The target is TtgR, a helix-turn-helix transcriptional regulator from Actinomycetes, and the binder is a 122-residue nanobody.

Target sequence: MPRLTRAESQARTREQLIAGAKDLFLREGYTATSLEKVADEAGYSKGAVYSNFRNKDELCLAVLDAIHAEQAEQLSASLDGVTELDAMFEAFQRWAERSIGDQAWTALEVEFATNVRRDPRLRDELAIRDKAIRDTITGVLAKHTEEYGIKLPMPAEDCATALLSLGIGLGVQRAIDPSIPVGVLTEVMRMFAGRS

Starting design: QVQLAESGGGLVQAGGSLRLSCAASGRTFSIRSTGWFRQAPGKERDFVAGILRSSGSTYYADSVKGRFTITRDNYKNTLYLQMDSLKPEDTAVYYCKGLVRDLERYPFTFVWGQGTLVTVSS

This is the structural model for those sequences.
């Protein structure tokens, strides 16, 4: 058994609670999941859950953050060792086929946003996260336009907004109708790069 | 600001072994080390090996498959690269790559360590 410091033990407990909550939220949805069920599923006391999360909304937000981090890691892994622009688009498309429109994840995102829409604090937290994603895409676009000599059709920030919006909208549609191809996102990316 | 620090580089004869480590400094719980890259003199930085935190799946550049092994100690947030059967062409500065999840800042960004030199003599 590994020897853990207090900080390492606390981080492990928090990670395990998030993992258990993620399984429950994805299976049963936001409304049907409770902190008590999460404690039971993860094998922890209710006190351990409350010491890490004030309420279900804080926990659900942490679950969504964990899912986003996993997706960022998977996308990064898909691009590792890829040096040609066309191959980068193909790797992105393979990631998108697996990730955009996952029914359980999409349902959780929509249900959570709907349930917290009247809470200004949680709306601000979601807006901060959306802006951070747009800023990340903007940075990626700026780096690659310089590297490959690409002239974007709009300012990089507007291209990032367009791409994120398309990805989100495509995800909602694909969660309902999986026959909708994800390739339209990649084709728009090619058009922005002048490579259609 | 969180930094990655590689260690374990050095001079080794062909056929030898080295073990590289990558540790985070600063707010260590905000970094997830994801992979190793290397840069030989006069060349571009090349991918070596990666590991997915979520699944533990490992993946390798063809040039190192079967000789190099990537592992991660999630409790210490430390990434390792075991390099066996080293060849002169493995001579390079080795960098680790990490994903930063700053609790005060959100986006996810990738960061590099400062590198550790591996020299393989014939």
């Amino acid at each position: 058994m590994p020897r853990l410091t207090r900080a390492e033990s606390q981080a492990r407990t928090r990670e395990q609670l998030i993992a258990g909550a993620k399984d429950l939220f994805l299976r049963e949805g936001y409304t049907a999941t409770s902190l008590e069920k999460v404690a039971d599923e993860a094998g922890y006391s209710k006190g351990a859950v409350y010491s890490n999360f004030r309420n279900k909304d804080e926990l659900c937000l942490a679950v969504l953050d964990a899912i986003h981090a996993e997706q960022a890691e998977q996308l990064s892994a898909s691009l590792d060792g890829v040096t040609e622009l066309d191959a980068m688009f193909e790797a992105f498309q393979r990631w998108a086929e697996r990730s955009i429109g996952d029914q359980a994840w999409t349902a959780l995102e929509v249900e959570f946003a709907t349930n917290v829409r009247r809470d200004p604090r949680l709306r601000d937290e979601l807006a901060i996260r959306d802006k951070a994603i747009r800023d990340t895409i903007t940075g990626v676009l700026a780096k690659h336009t310089e590297e490959y000599g690409i002239k974007l059709p709009m300012p990089a920030e507007d291209c990032a907004t367009a791409l994120l919006s398309l990805g989100i909208g495509l995800g909602v549609q694909r969660a309902i109708d999986p026959s909708i191809p994800v390739g339209v996102l990649t084709e728009v990316m090619r058009m922005f790069a002048g490579r259609s | 600001q969180v930094q990655l620090a590689e260690s374990g580089g050095g001079l080794v004869q062909a056929g030898g072994s080295l073990r590289l480590s990558c540790a985070a400094s600063g707010r260590t719980f905000s970094i997830r080390s994801t992979g190793w890259f290397r840069q030989a003199p006069g060349k571009e930085r090349d991918f070596v090996a990666g590991i997915l935190r979520s699944s533990g799946s490992t993946y390798y550049a063809d040039s190192v498959k079967g000789r190099f092994t990537i592992t991660r100690d999630n409790y210490k947030n430390t990434l390792y690269l075991q390099m066996d059967s080293l060849k002169p062409e493995d001579t390079a500065v080795y960098y680790c790559k990490g994903l930063v999840r700053d609790l005060e800042r959100y986006p996810f960004t990738f960061v590099w360590g400062q590198g550790t030199l591996v020299t393989v003599s014939s």

Every structure and effect reported here comes from a computed prediction of the interface, not a measurement.

The nanobody lies mainly along the target helix that carries His68, Glu73 and Ala77. In the loop just beyond, target Asp80 forms a salt bridge with binder Lys97, hydrogen-bonds to binder Tyr59 and rests against framework Phe37 and Phe47. CDR2 and CDR3 cover the helix, with CDR3 also reaching target Ala132, while binder Phe29, Arg53 and Tyr75 meet the target's N-terminal region. Numbering is sequential along each chain and follows no antibody scheme. Each step modifies the template, meaning the best design so far.

## Step 1: Y106R/F108N

With Y106R/F108N, the modelled complex seems more loosely bound. In CDR3, Tyr106 leans on target Ala132, whereas Arg106 finds no lasting partner. Binder Phe108 covers target His68, Ala69 and Ala72, of which Asn108 keeps only Ala69. This alanine-rich surface probably suits rings better than polar groups, although the two effects cannot be separated. The template stays.

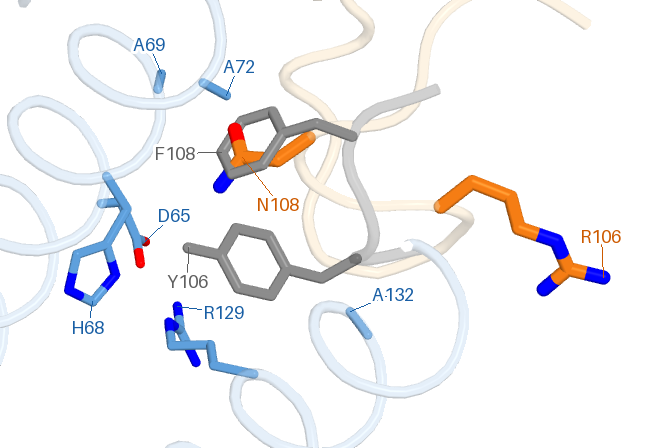
Y106R/F108N near target His68, Ala69, Ala72 and Ala132, with old side chains gray, new ones orange and target residues blue. Here and below, any dashes link polar atoms that lie close in one sampled model; only those that persist from model to model count as bonds in the text.

## Step 2: S54M/Y59V

S54M/Y59V is flagged for a large predicted affinity loss. In the template's CDR2, Ser54 sits against target Glu70, and Tyr59 lies over target Ala77 and Asp80. The variant cannot be placed reliably, so its contacts are unknown. Valine lacks the ring and the hydroxyl that bonds to Asp80, and methionine may crowd the helix. Neither is kept.

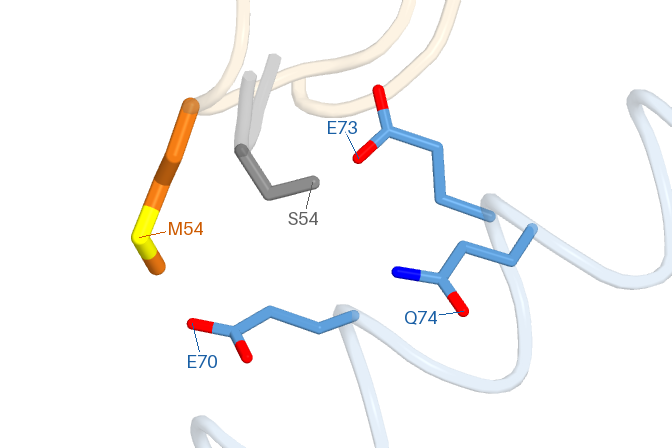
S54M laid onto the template's pose beside target Glu70, Glu73 and Gln74.

## Step 3: S54H/L99K

The predicted interface after S54H/L99K is plausibly far less stable. Binder Ser54 again gives way to something bulkier, while Leu99 in CDR3, which only grazes target Ala69 and Glu73, gains a charge. Lysine might seem a match for the glutamate, but no dependable arrangement emerges to show such a pairing. Either change could be responsible, and both are dropped.

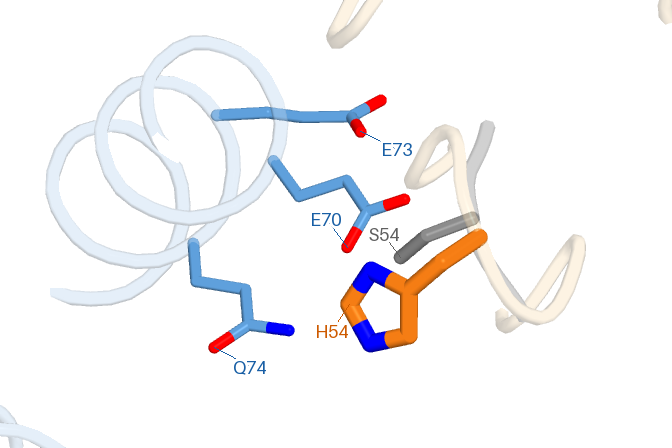
S54H laid onto the template's pose near target Glu70, Glu73 and Gln74.

## Step 4: R101H/Y106D

The binder is altered by R101H/Y106D. Its predicted grip on the target stays about as it was. In CDR3, Arg101 skims target Asp65, whereas His101 settles against target Ala69. Binder Asp106 loses the tyrosine's contact with target Ala132. A small gain may offset a small loss, and the template is unchanged.

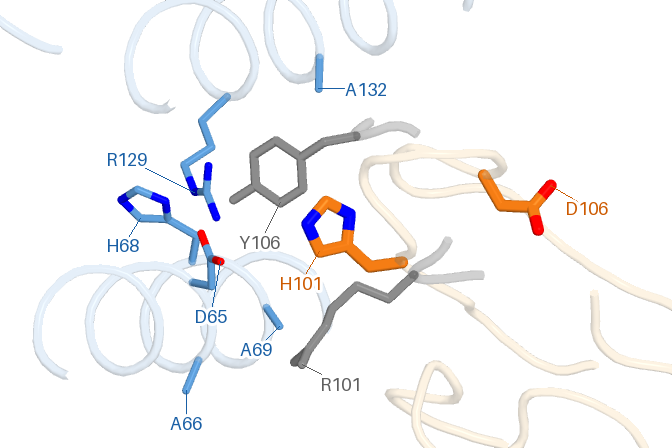
R101H/Y106D with target Asp65, Ala69 and Ala132.

## Step 5: L52E/Y59L

There is reason to expect that L52E/Y59L makes binding much weaker. Leu52 in CDR2 rests on target Glu73 and Gln74, so a glutamate there could bring like charges together. Binder Leu59 cannot supply the tyrosine's hydrogen bond to target Asp80. Both explanations are inferences, since the variant's placement is uncertain. The pair is discarded.

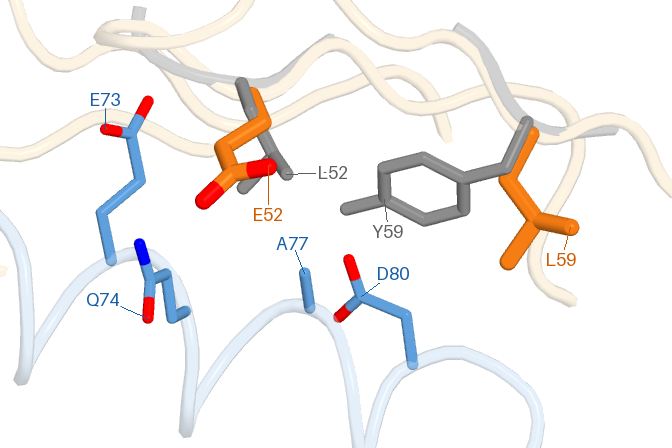
L52E/Y59L laid onto the template's pose by target Glu73, Gln74, Ala77 and Asp80.

## Step 6: I51P

Predicted affinity (I51P): a steep decline from the template. Ile51, at the start of CDR2, has only glancing contact with target Glu73, so lost contact hardly explains why the variant finds no clear position. Proline removes a backbone NH and restricts the chain, which may distort the support for the loop. Ile51 stays.

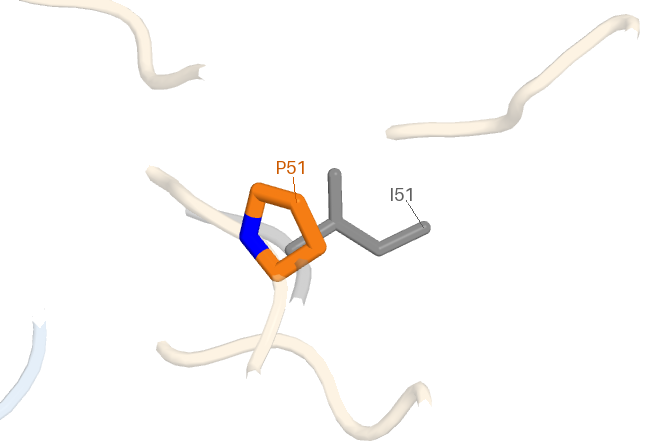
I51P laid onto the template's pose, with no target residue near enough to draw.

## Step 7: R53L/F110I

With R53L/F110I, the modelled complex seems much more tightly bound. In CDR2, Leu53 gives up the arginine's salt bridge to target Glu15, keeps the backbone hydrogen bond to target Glu73 and now also lies against that residue. In CDR3, Ile110 loses the phenylalanine's contact with target Ser76.

The nanobody shifts, bringing its Leu99 onto target Glu73 and its Arg101 onto target Ala69, while its Tyr106 takes over from Phe108 at target His68. The new seating plausibly outweighs the lost salt bridge. This variant becomes the template.

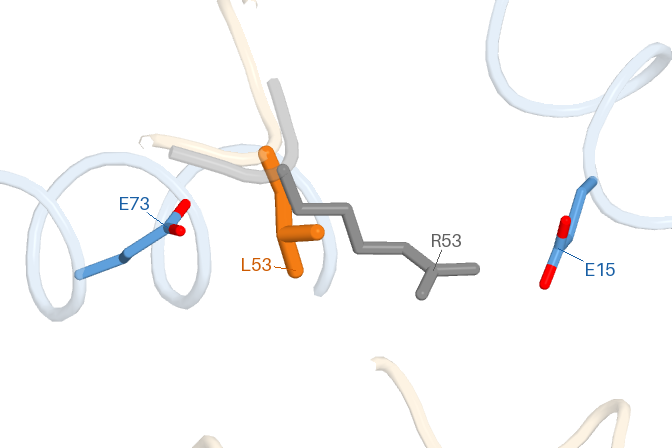
R53L with target Glu15 and Glu73.

## Step 8: Y106P

Y106P is flagged for a predicted affinity loss. In the new template, binder Tyr106 hydrogen-bonds to target Asp65 and His68 and reaches across to Arg129, Ala132 and Ile133 on a second target helix. Proline retains contact only with His68 and Arg129. It is probably too short to fill this space, and it has no hydroxyl to offer. Tyr106 stays.

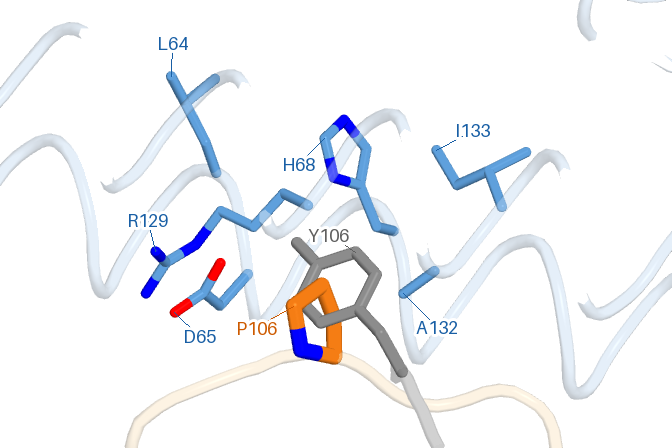
Y106P among target Asp65, His68, Arg129, Ala132 and Ile133.

## Step 9: L53R

The predicted interface after L53R is plausibly less stable. Restoring the binder's arginine recovers the salt bridge to target Glu15, but the nanobody moves and loses contacts, including those of its Phe29 with target Glu8 and its Arg101 with target Ala69. Because Ile110 remains, this reversal isolates a benefit from Leu53, which is retained. A salt bridge can apparently come at the cost of a better fit elsewhere.

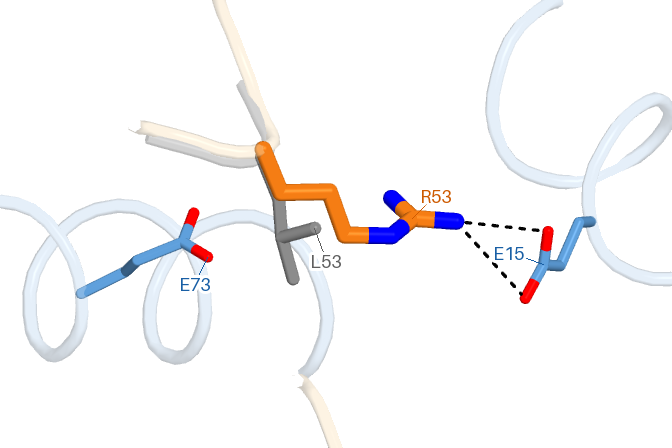
L53R with target Glu15 and Glu73.

## Step 10: Y59F

The binder is altered by Y59F. Its computed grip on the target is thereby loosened. The ring still rests on target Ala77, but both the hydrogen bond and the packing with target Asp80 disappear. Only the hydroxyl has been removed, which points to that group as a useful part of the interface. Tyr59 stays.

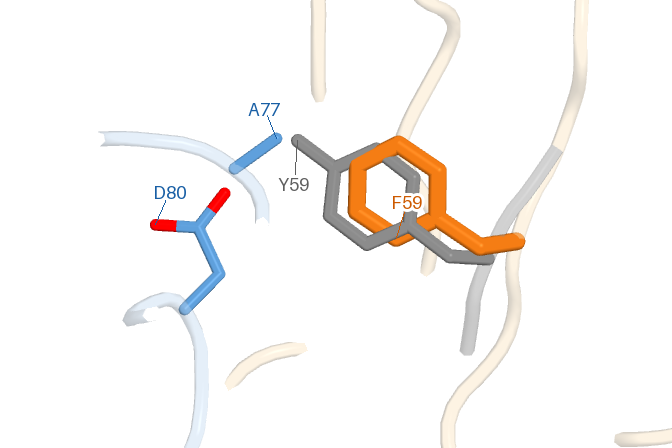
Y59F beside target Ala77 and Asp80.

## Step 11: L52A/L53F

L52A/L53F is expected to make binding much weaker. Both CDR2 leucines press against target Glu73, and Leu52 also meets target Gln74. The variant has no trustworthy placement to inspect. Alanine may leave a gap, or phenylalanine may be too bulky for the neighboring space. The template keeps both leucines.

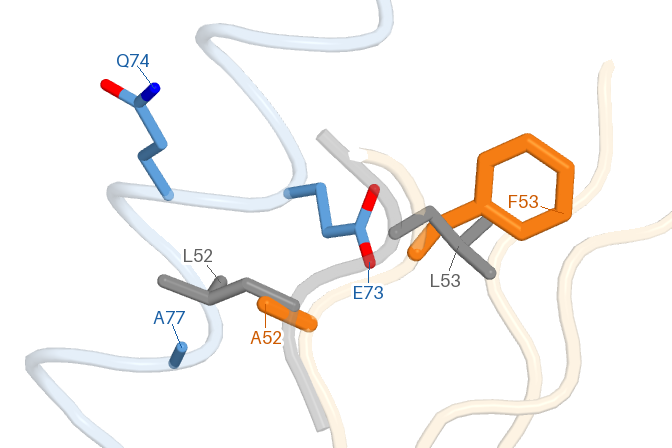
L52A/L53F near target Glu73, Gln74 and Ala77.

## Step 12: P107V

Predicted affinity (P107V): an improvement over the template. Pro107 in CDR3 lies on target His68, Ala69 and Ala72, whereas Val107 meets Ala132 and Asp135 on the second target helix. The nanobody shifts again, and Arg32 in CDR1 now touches target Ala69 and forms a salt bridge with target Glu73. Binder Phe29 leaves target Glu8 and Ala11, and binder Leu53 stops packing against Glu73.

Releasing the proline's backbone constraint may let the loop reseat while keeping a small nonpolar side chain. This variant becomes the template.

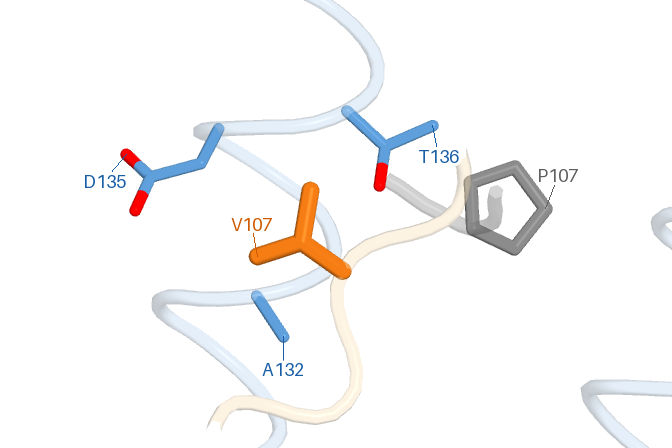
P107V near target Ala132, Asp135 and Thr136, with the old binder laid onto the new pose.

## Step 13: R101F/F108Y

With R101F/F108Y, the modelled complex seems far more loosely bound. Binder Arg101 now lies against target Asp65 and hydrogen-bonds to its backbone, while Phe101 only brushes it. Binder Tyr108 adds contact with target His68 but loses the backbone hydrogen bond that Phe108 makes to target Thr136. The salt bridge from binder Arg32 to target Glu73 also goes. These polar losses probably outweigh the added packing, though neither change can be blamed alone. Both are dropped.

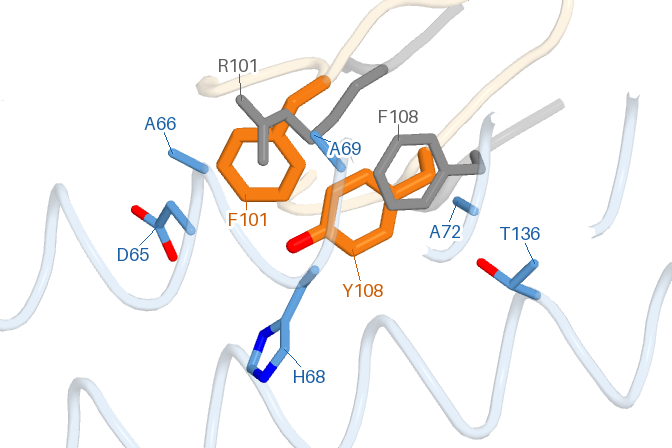
R101F/F108Y with target Asp65, His68, Ala69, Ala72 and Thr136.

## Step 14: S54Y

The predicted interface after S54Y is plausibly much less stable. In this template, binder Ser54 hydrogen-bonds to target Glu73 through both backbone and side chain. With tyrosine, no convincing bound arrangement appears. Its hydroxyl sits much farther from the backbone, and its ring probably cannot fit so close to the helix. Ser54 stays.

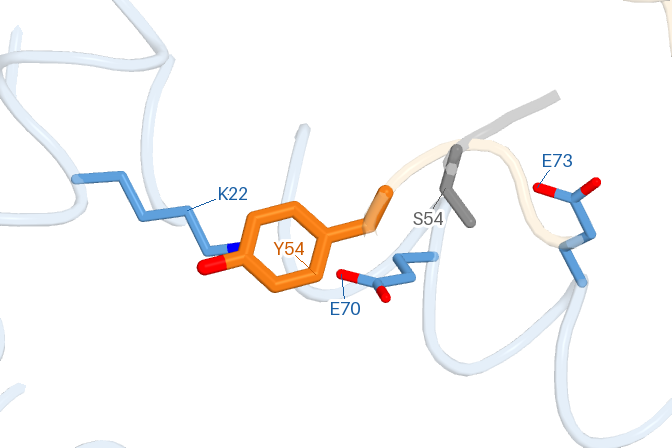
S54Y near target Lys22, Glu70 and Glu73.

## Step 15: L52H/R105W

The binder is altered by L52H/R105W. Its predicted grip is thereby greatly loosened. Binder Leu52 rests on target Glu73, whereas His52 merely skims target Ala77. In CDR3, Arg105 grazes target Ile128 and Ala132, and Trp105 makes no consistent contact. The nanobody moves, and its Arg32 loses target Ala69 and Glu73. Disruption around Glu73 is a likely cause, but the two changes are not separated. Neither is kept.

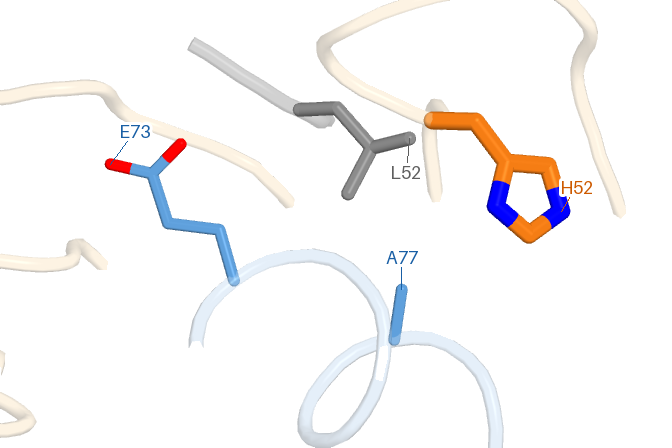
L52H beside target Glu73 and Ala77.

## The resulting design

The best design is the template from step 12, carrying R53L/P107V/F110I. It is predicted to bind far better than the start, and its interface is modelled with confidence.

Final sequence: QVQLAESGGGLVQAGGSLRLSCAASGRTFSIRSTGWFRQAPGKERDFVAGILLSSGSTYYADSVKGRFTITRDNYKNTLYLQMDSLKPEDTAVYYCKGLVRDLERYVFTIVWGQGTLVTVSS

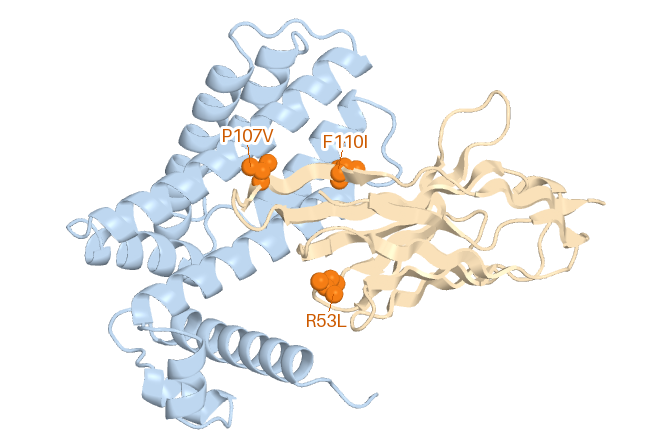
The whole final complex, with the target pale blue, the binder pale orange and the R53L/P107V/F110I side chains as orange spheres.

The predictions favor a binder that surrounds two acidic target residues with polar partners and nonpolar packing. Target Asp80 takes a positive charge from binder Lys97, a hydroxyl from Tyr59 and aromatic cover from Phe37 and Phe47. Target Glu73 takes a positive charge from binder Arg32, hydrogen bonds from the small Ser54 and packing from Leu52 and Leu99. Across the two target helices, the favored CDR3 has a long hydrogen-bond donor at 101, tyrosine at 106, valine rather than proline at 107 and phenylalanine at 108, although the evidence for 101 and 108 comes from paired changes. Leucine is preferred to arginine at binder position 53, while the contribution of Ile110 remains unresolved.

In the binder, the predictions argue against bulk at 54, proline at 51 or 106, and removal of the hydroxyl at 59. Replacing Leu52 also looks risky, since every pair that does so is predicted to bind far more weakly.